Biochemist: The target is a protein-tyrosine-phosphatase from the Terrabacteria group: MASTPSTHVSVLMVCMGNICRSPMAEAVFRHLVTDAGLEGRVTIDSAGTHSYHLGHTPHPETQAELARRGVEVGEQISRLVTVSDLDVYDFVVVMDDANLDGVREVAQQAGGEARIQARIVRLLDYAPEVVETEVPDPYYVGGYDVVYDLVDAGCRGLLTAVEAELAHA

The starting design is a 77-residue minibinder: MHPKIREYVEHLRAMMRQRYGDFPELLAEYEREFDEIVATLTSDDKVENYFRFKRLDNALRRRFWPRLEEARRRARQ

A model of the two together, with the target as the first chain:
Amino acid sequence: MASTPSTHVSVLMVCMGNICRSPMAEAVFRHLVTDAGLEGRVTIDSAGTHSYHLGHTPHPETQAELARRGVEVGEQISRLVTVSDLDVYDFVVVMDDANLDGVREVAQQAGGEARIQARIVRLLDYAPEVVETEVPDPYYVGGYDVVYDLVDAGCRGLLTAVEAELAHA
Amino acid sequence: MHPKIREYVEHLRAMMRQRYGDFPELLAEYEREFDEIVATLTSDDKVENYFRFKRLDNALRRRFWPRLEEARRRARQ
Repeated sequence: MASTPSTHVSVLMVCMGNICRSPMAEAVFRHLVTDAGLEGRVTIDSAGTHSYHLGHTPHPETQAELARRGVEVGEQISRLVTVSDLDVYDFVVVMDDANLDGVREVAQQAGGEARIQARIVRLLDYAPEVVETEVPDPYYVGGYDVVYDLVDAGCRGLLTAVEAELAHA
Repeated sequence: MHPKIREYVEHLRAMMRQRYGDFPELLAEYEREFDEIVATLTSDDKVENYFRFKRLDNALRRRFWPRLEEARRRARQ
């Protein structure tokens, strides 16, 4: 589908619990957007598909890895993705196929994917140079440094797509 | 099975039960196959079990999703 001209782009990062992968992706993407001089034109947030961690701040190891990389973690409290999110955001960016299915579940509450504004995409589809198609959940498997590298790669490719969106007439 | 992977399995089981809760026969079939996958996670190697489970769970969920959609469609009519 052809993109419309846009003065703003909105991006929602989504994982399962909204304490590890999606807050990391939100922080990394915000850092890249700021470095590109686009902070006034890009809205960024994150959410989860499951209520297990609702109300928590990002996991301490997520915060520690961001700090090691010089990336600021914002003020964020774990929340669920909502039908309203699918109406508001241009990109809903998932970390794995389970997240994709979770967002599609929410879309069904809105009458199906054809009735929502958001494009539901996988983060690592924007990083064709990596072999991984999914970002592993470090809450369960560890490897926050590996997860950061995957997230950074996906976010850099996503930034390019967002820049193209903003440049089109 | 590494205790962290057991935690992951139980979180996904809870999500499955919530999602399929209105369709008890479909849920029972799904959970039987889910339990078969879990039974194969005999190692305590966290990384091995995570990626094995992830692969098998993705495939199982992909197979059952259309059946959930059909069940929901019929229930709306």

How does it sit?

Structural biologist: Its first helix lies against the target's Tyr139, Tyr140, Met16, His50 and Tyr52. Its third runs from the target's Val141 and Pro136 to an acidic stretch formed by Asp96, Asp97, Asp101, Glu105 and Glu134. All structures and outcomes here are computed, and no affinity is measured.

Biochemist: The binder's Asn58 hydrogen-bonds to the target's Glu134. How is N58F predicted to alter the interaction?

Structural biologist: It is greatly diminished. Phe58 rests against the target's Asp97 but cannot make the hydrogen bond, and the binder's Arg62 loses its salt bridge to that aspartate. A greasy ring probably suits these carboxylates poorly.

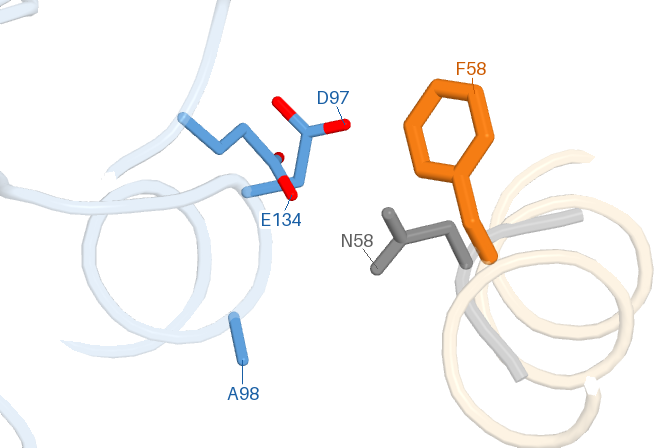
N58F beside the target's Asp97, Ala98 and Glu134, with the old side chain gray, the new one orange and target residues blue. In every panel, a dashed line is a polar contact in that particular model; the text goes by what most predictions agree on, which may be fewer bonds.

Biochemist: The binder's Lys4 lies against the target's Tyr139 and Tyr140. What does K4R do to the complex's predicted strength?

Structural biologist: It weakens it sharply, and no reliable binding arrangement emerges. The charge is preserved, so the broader guanidinium may be the difficulty, but I have no contacts to confirm that.

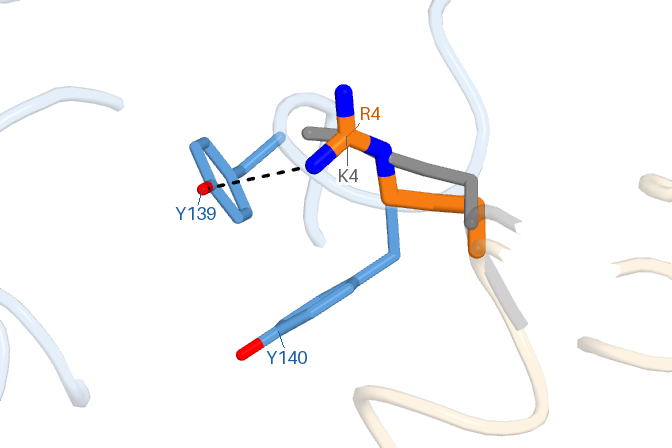
K4R with the target's Tyr139 and Tyr140.

Biochemist: K4Y/R61W changes that lysine along with the binder's Arg61, which touches the target's Ala98 and forms a salt bridge with Asp101. Does predicted affinity improve?

Structural biologist: No, it drops steeply, and the binder's placement becomes uncertain. Both replacements trade a flexible cation for a bulky ring, and tryptophan cannot form the salt bridge. Either could be responsible.

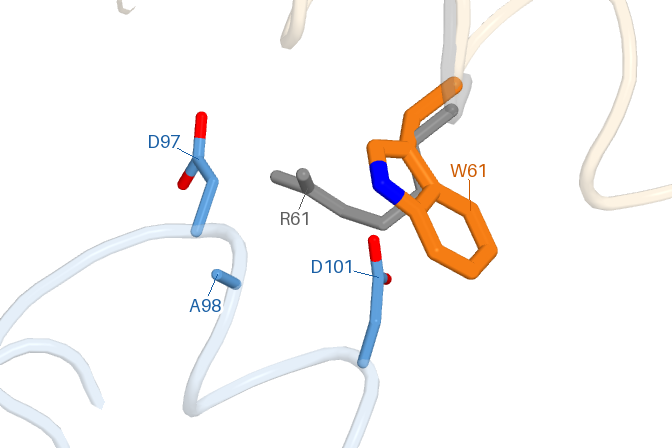
R61W laid onto the earlier design's pose, near the target's Asp97, Ala98 and Asp101.

Biochemist: The binder's Tyr50 nestles among the target's Pro136, Asp137, Tyr140 and Val141, hydrogen-bonding to the Asp137 backbone. What affinity change is expected for Y50K?

Structural biologist: A large decrease, with no dependable docking. I infer that a thin, charged chain cannot substitute for a broad ring carrying a hydroxyl.

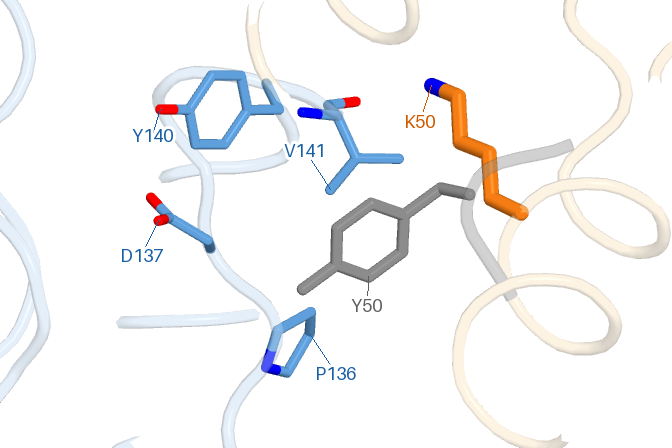
Y50K laid onto the earlier design's pose, among the target's Pro136, Asp137, Tyr140 and Val141.

Biochemist: Y8S/Y50V replaces that tyrosine and the binder's Tyr8, which leans on the target's Tyr140. Does it compromise predicted binding relative to the template, our best design so far?

Structural biologist: Yes, severely, and the model cannot place the binder with confidence. Shrinking both residues presumably strips away packing around the target's Tyr140, though this mutant cannot apportion the loss.

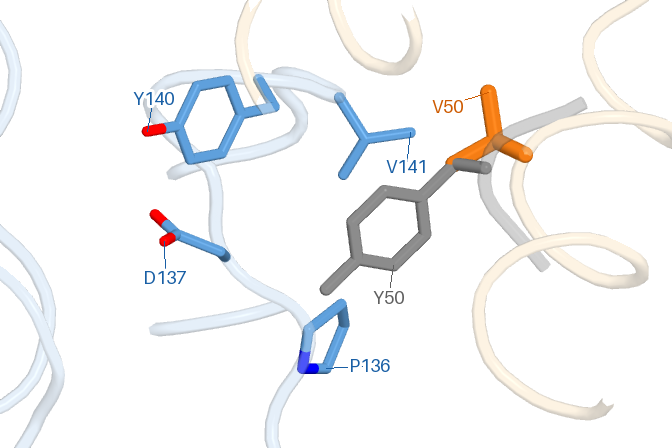
Y50V laid onto the earlier design's pose, with the target's Pro136, Asp137, Tyr140 and Val141.

Biochemist: K46L/Y50H changes the same Tyr50 and the binder's Lys46, which touches the target's Val141. Is this mutant predicted to bind more strongly than the template?

Structural biologist: No, far more weakly, without a trustworthy pose. Histidine is aromatic but shorter, and may miss the backbone that tyrosine reaches. The leucine's share is unknown.

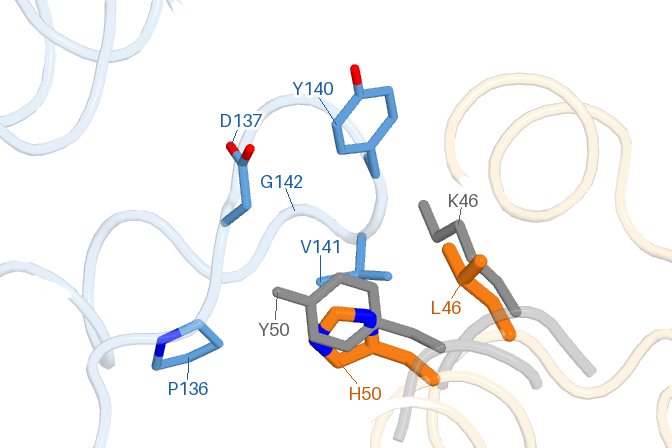
Y50H and K46L near the target's Pro136, Asp137, Tyr140, Val141 and Gly142.

Biochemist: The binder's Met16 has no persistent contact with the target, while its Phe51 sits on the target's Pro136. How does M16K/F51Y alter the modelled interaction?

Structural biologist: It is enhanced, and this mutant becomes the template. Tyr51 still sits on the proline, Lys16 finds no lasting partner, and the binder's Trp65 loses touch with the target's Glu105. Those contacts don't explain the gain. Extra positive charge might suit the acidic surface, but neither replacement can be credited alone.

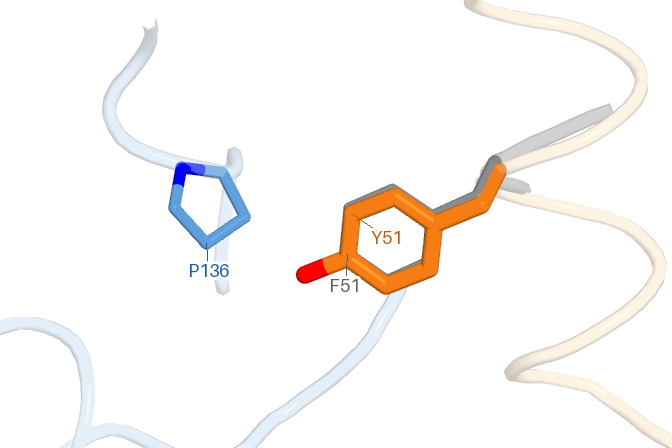
F51Y against the target's Pro136.

Biochemist: N58D/R61K revisits the binder's Asn58 and Arg61, partners of the target's Glu134 and Asp101 respectively. What does it do to the complex's computed strength?

Structural biologist: It weakens it greatly. Lys61 keeps a salt bridge to Asp101, but Asp58 puts negative charge close to the target's Asp97 and Glu134, and the binder's Tyr51 leaves Pro136. Repulsion is a plausible cause, although the lysine may contribute.

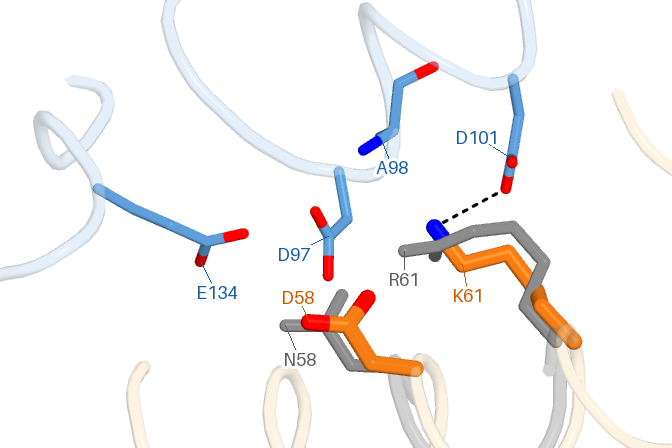
R61K and N58D among the target's Asp97, Ala98, Asp101 and Glu134.

Biochemist: Back to the binder's Lys4, against the target's Tyr139 and Tyr140. Does K4I improve predicted affinity?

Structural biologist: No, it holds about steady, and the template keeps its lysine. Ile4 touches only Tyr140, while the binder's Glu7 stops packing against Tyr139 and its His11 loses Tyr140. Positive charge seems dispensable here. Given the arginine result, shape may matter more.

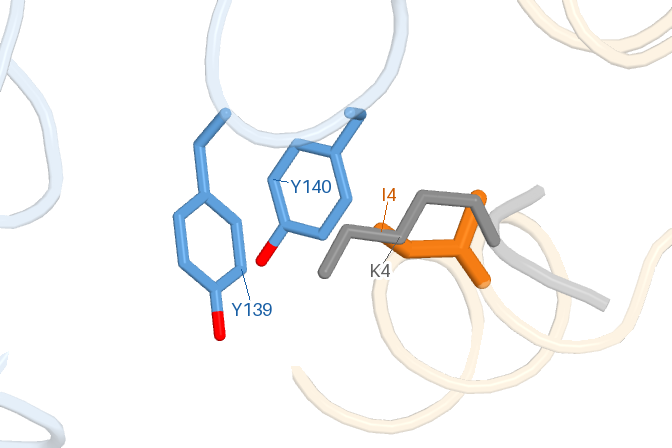
K4I beside the target's Tyr139 and Tyr140.

Biochemist: The binder's Met15 contacts the target's Met16 and His50. What is the expected affinity change for M15Q?

Structural biologist: A decrease. Gln15 retains His50 but loses the target's methionine, and the binder's Glu7 and His11 give up contacts with the target's Tyr139 and Tyr140 respectively. A polar amide probably fits this patch less well than a nonpolar thioether.

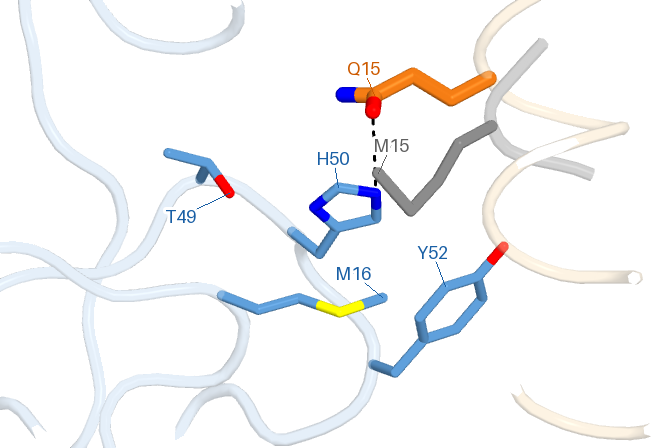
M15Q with the target's Met16, Thr49, His50 and Tyr52.

Biochemist: Y50V alone replaces the binder's tyrosine that packs between the target's Pro136 and Val141 and bonds to the Asp137 backbone. Does it compromise predicted binding?

Structural biologist: Yes, badly, leaving no credible docked arrangement. In this template the valine does that without any replacement at the binder's Tyr8. Hydrophobicity alone appears insufficient without the ring's reach and its hydroxyl.

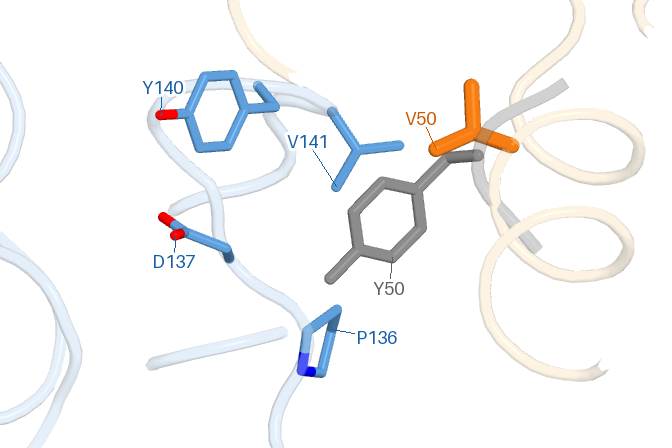
Y50V laid onto the earlier design's pose, beside the target's Pro136, Asp137, Tyr140 and Val141.

Biochemist: The binder's Glu7 hydrogen-bonds to the target's Tyr139 and touches both it and Tyr140, while its Arg72 pairs with the target's Glu105. Is E7R/R72K expected to bind more strongly than the template?

Structural biologist: No, much more weakly, and its position is unresolved. One replacement reverses a charge beside the tyrosines, and the other shortens a salt-bridging side chain. I cannot separate their effects.

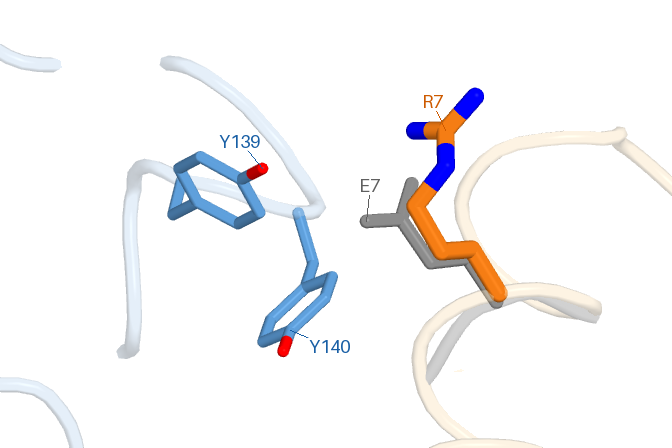
E7R next to the target's Tyr139 and Tyr140.

Biochemist: The binder's Tyr51 rests on the target's Pro136. How is Y51W predicted to alter the interaction?

Structural biologist: It leaves it essentially unaltered, so the tyrosine stays. Trp51 covers the same proline. Aromatic faces generally stack well on proline, and the larger ring seems to fit without adding anything.

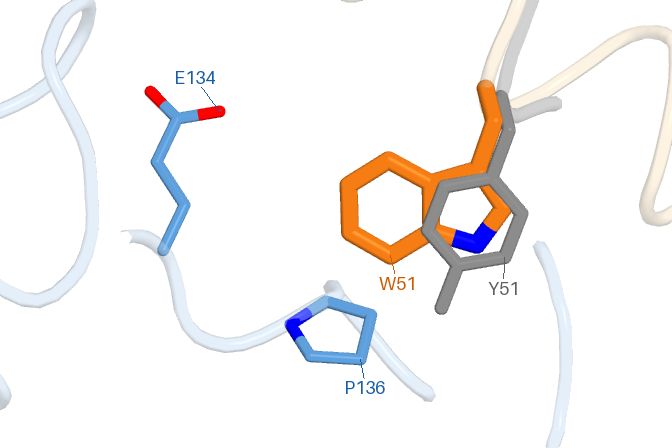
Y51W near the target's Glu134 and Pro136.

Biochemist: In the template, the binder's Trp65 lies against the target's Asp101. What does W65R do to the complex's predicted strength?

Structural biologist: It strengthens it, giving a new template. Arg65 packs against the target's Asp101 and Arg104 and forms salt bridges with Asp101 and Glu105. The binder's Arg19 also pairs with Asp101. Matching these charges apparently outweighs the hydrogen bonds that the binder's Glu7 and His11 lose to the target's Tyr139 and Tyr140.

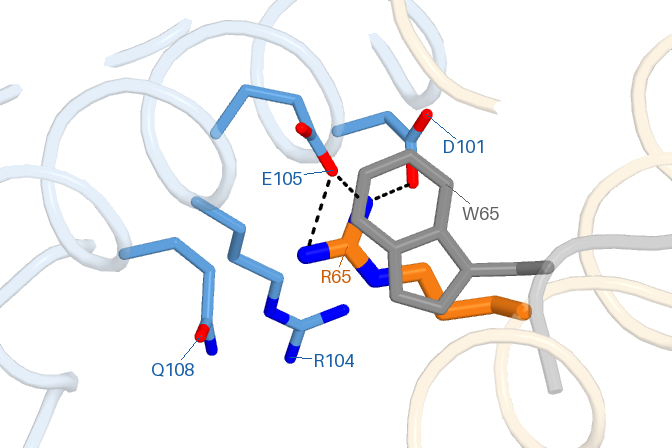
W65R with the target's Asp101, Arg104, Glu105 and Gln108.

Biochemist: The binder's Lys46 touches the target's Val141. Does K46E improve predicted affinity?

Structural biologist: No, it drops. Glu46 makes no sustained contact, and farther along the helix Arg65 loses its salt bridge to the target's Glu105. Lysine's longer hydrocarbon stem probably covers the valine better, and added negative charge may be unwelcome near an acidic target.

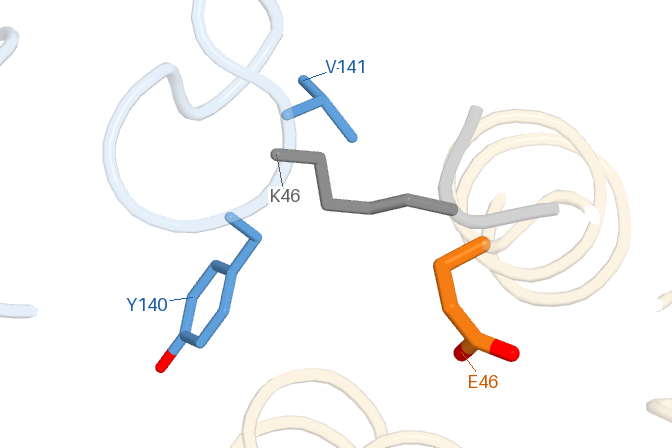
K46E beside the target's Tyr140 and Val141.

Biochemist: The binder's Arg19 pairs with the target's Asp101 and touches Glu105, while its Tyr51 sits on the target's Pro136. What affinity change is expected for R19Q/Y51S?

Structural biologist: A large decrease. Gln19 hydrogen-bonds to both carboxylates and the binder's Lys16 picks up a salt bridge to Asp101, but Ser51 no longer holds the proline and the binder's Tyr50 loses the target's Tyr140. The missing ring, the missing charge or both could account for it.

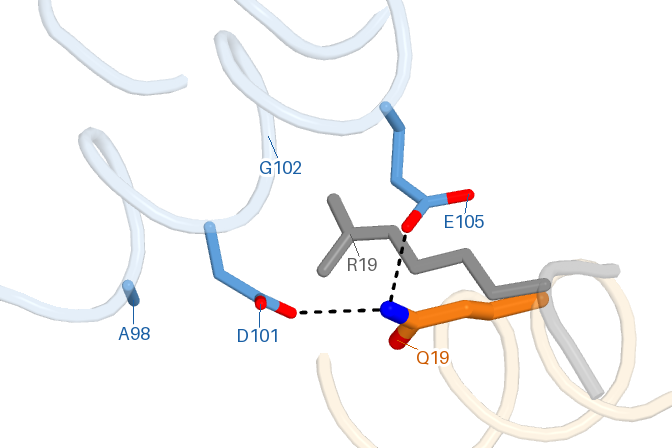
R19Q among the target's Ala98, Asp101, Gly102 and Glu105.

Biochemist: Which design comes out best overall?

Structural biologist: The one carrying M16K/F51Y/W65R, predicted to bind far better than the start, with a confidently modelled interface. Its sequence is: MHPKIREYVEHLRAMKRQRYGDFPELLAEYEREFDEIVATLTSDDKVENYYRFKRLDNALRRRFRPRLEEARRRARQ

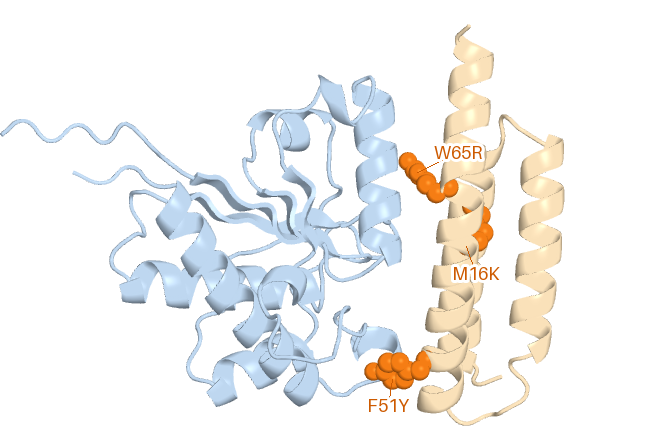
The whole final complex, with the target pale blue, the binder pale orange and side chains that differ from the start as orange spheres.

Biochemist: What does this target want from a binder?

Structural biologist: The predictions favor close packing around the target's Pro136 to Val141, with positive charge facing its acidic stretch. On the binder, the clearest preference is for Tyr50, which combines ring packing with a backbone hydrogen bond; every mutant replacing it fares far worse. Beside it, the predictions favor an aromatic at 51 over the target's proline, Lys46 against its valine, and Met15 near its His50. Position 4 accepts lysine or isoleucine.

Toward the target's carboxylates, they favor arginine at binder position 65 and the small, neutral hydrogen-bond donor Asn58. The binder's Arg19, Lys54, Arg61, Arg62 and Arg72 supply further salt bridges, and its Glu7, Tyr8 and His11 line the first helix's contact face, though none of these is tested alone.

The replacements to avoid, as modelled, are arginine at 4, glutamine at 15, glutamate at 46 and phenylalanine at 58. Aspartate at 58 and serine at 51 are also suspect, but each appears only alongside another replacement.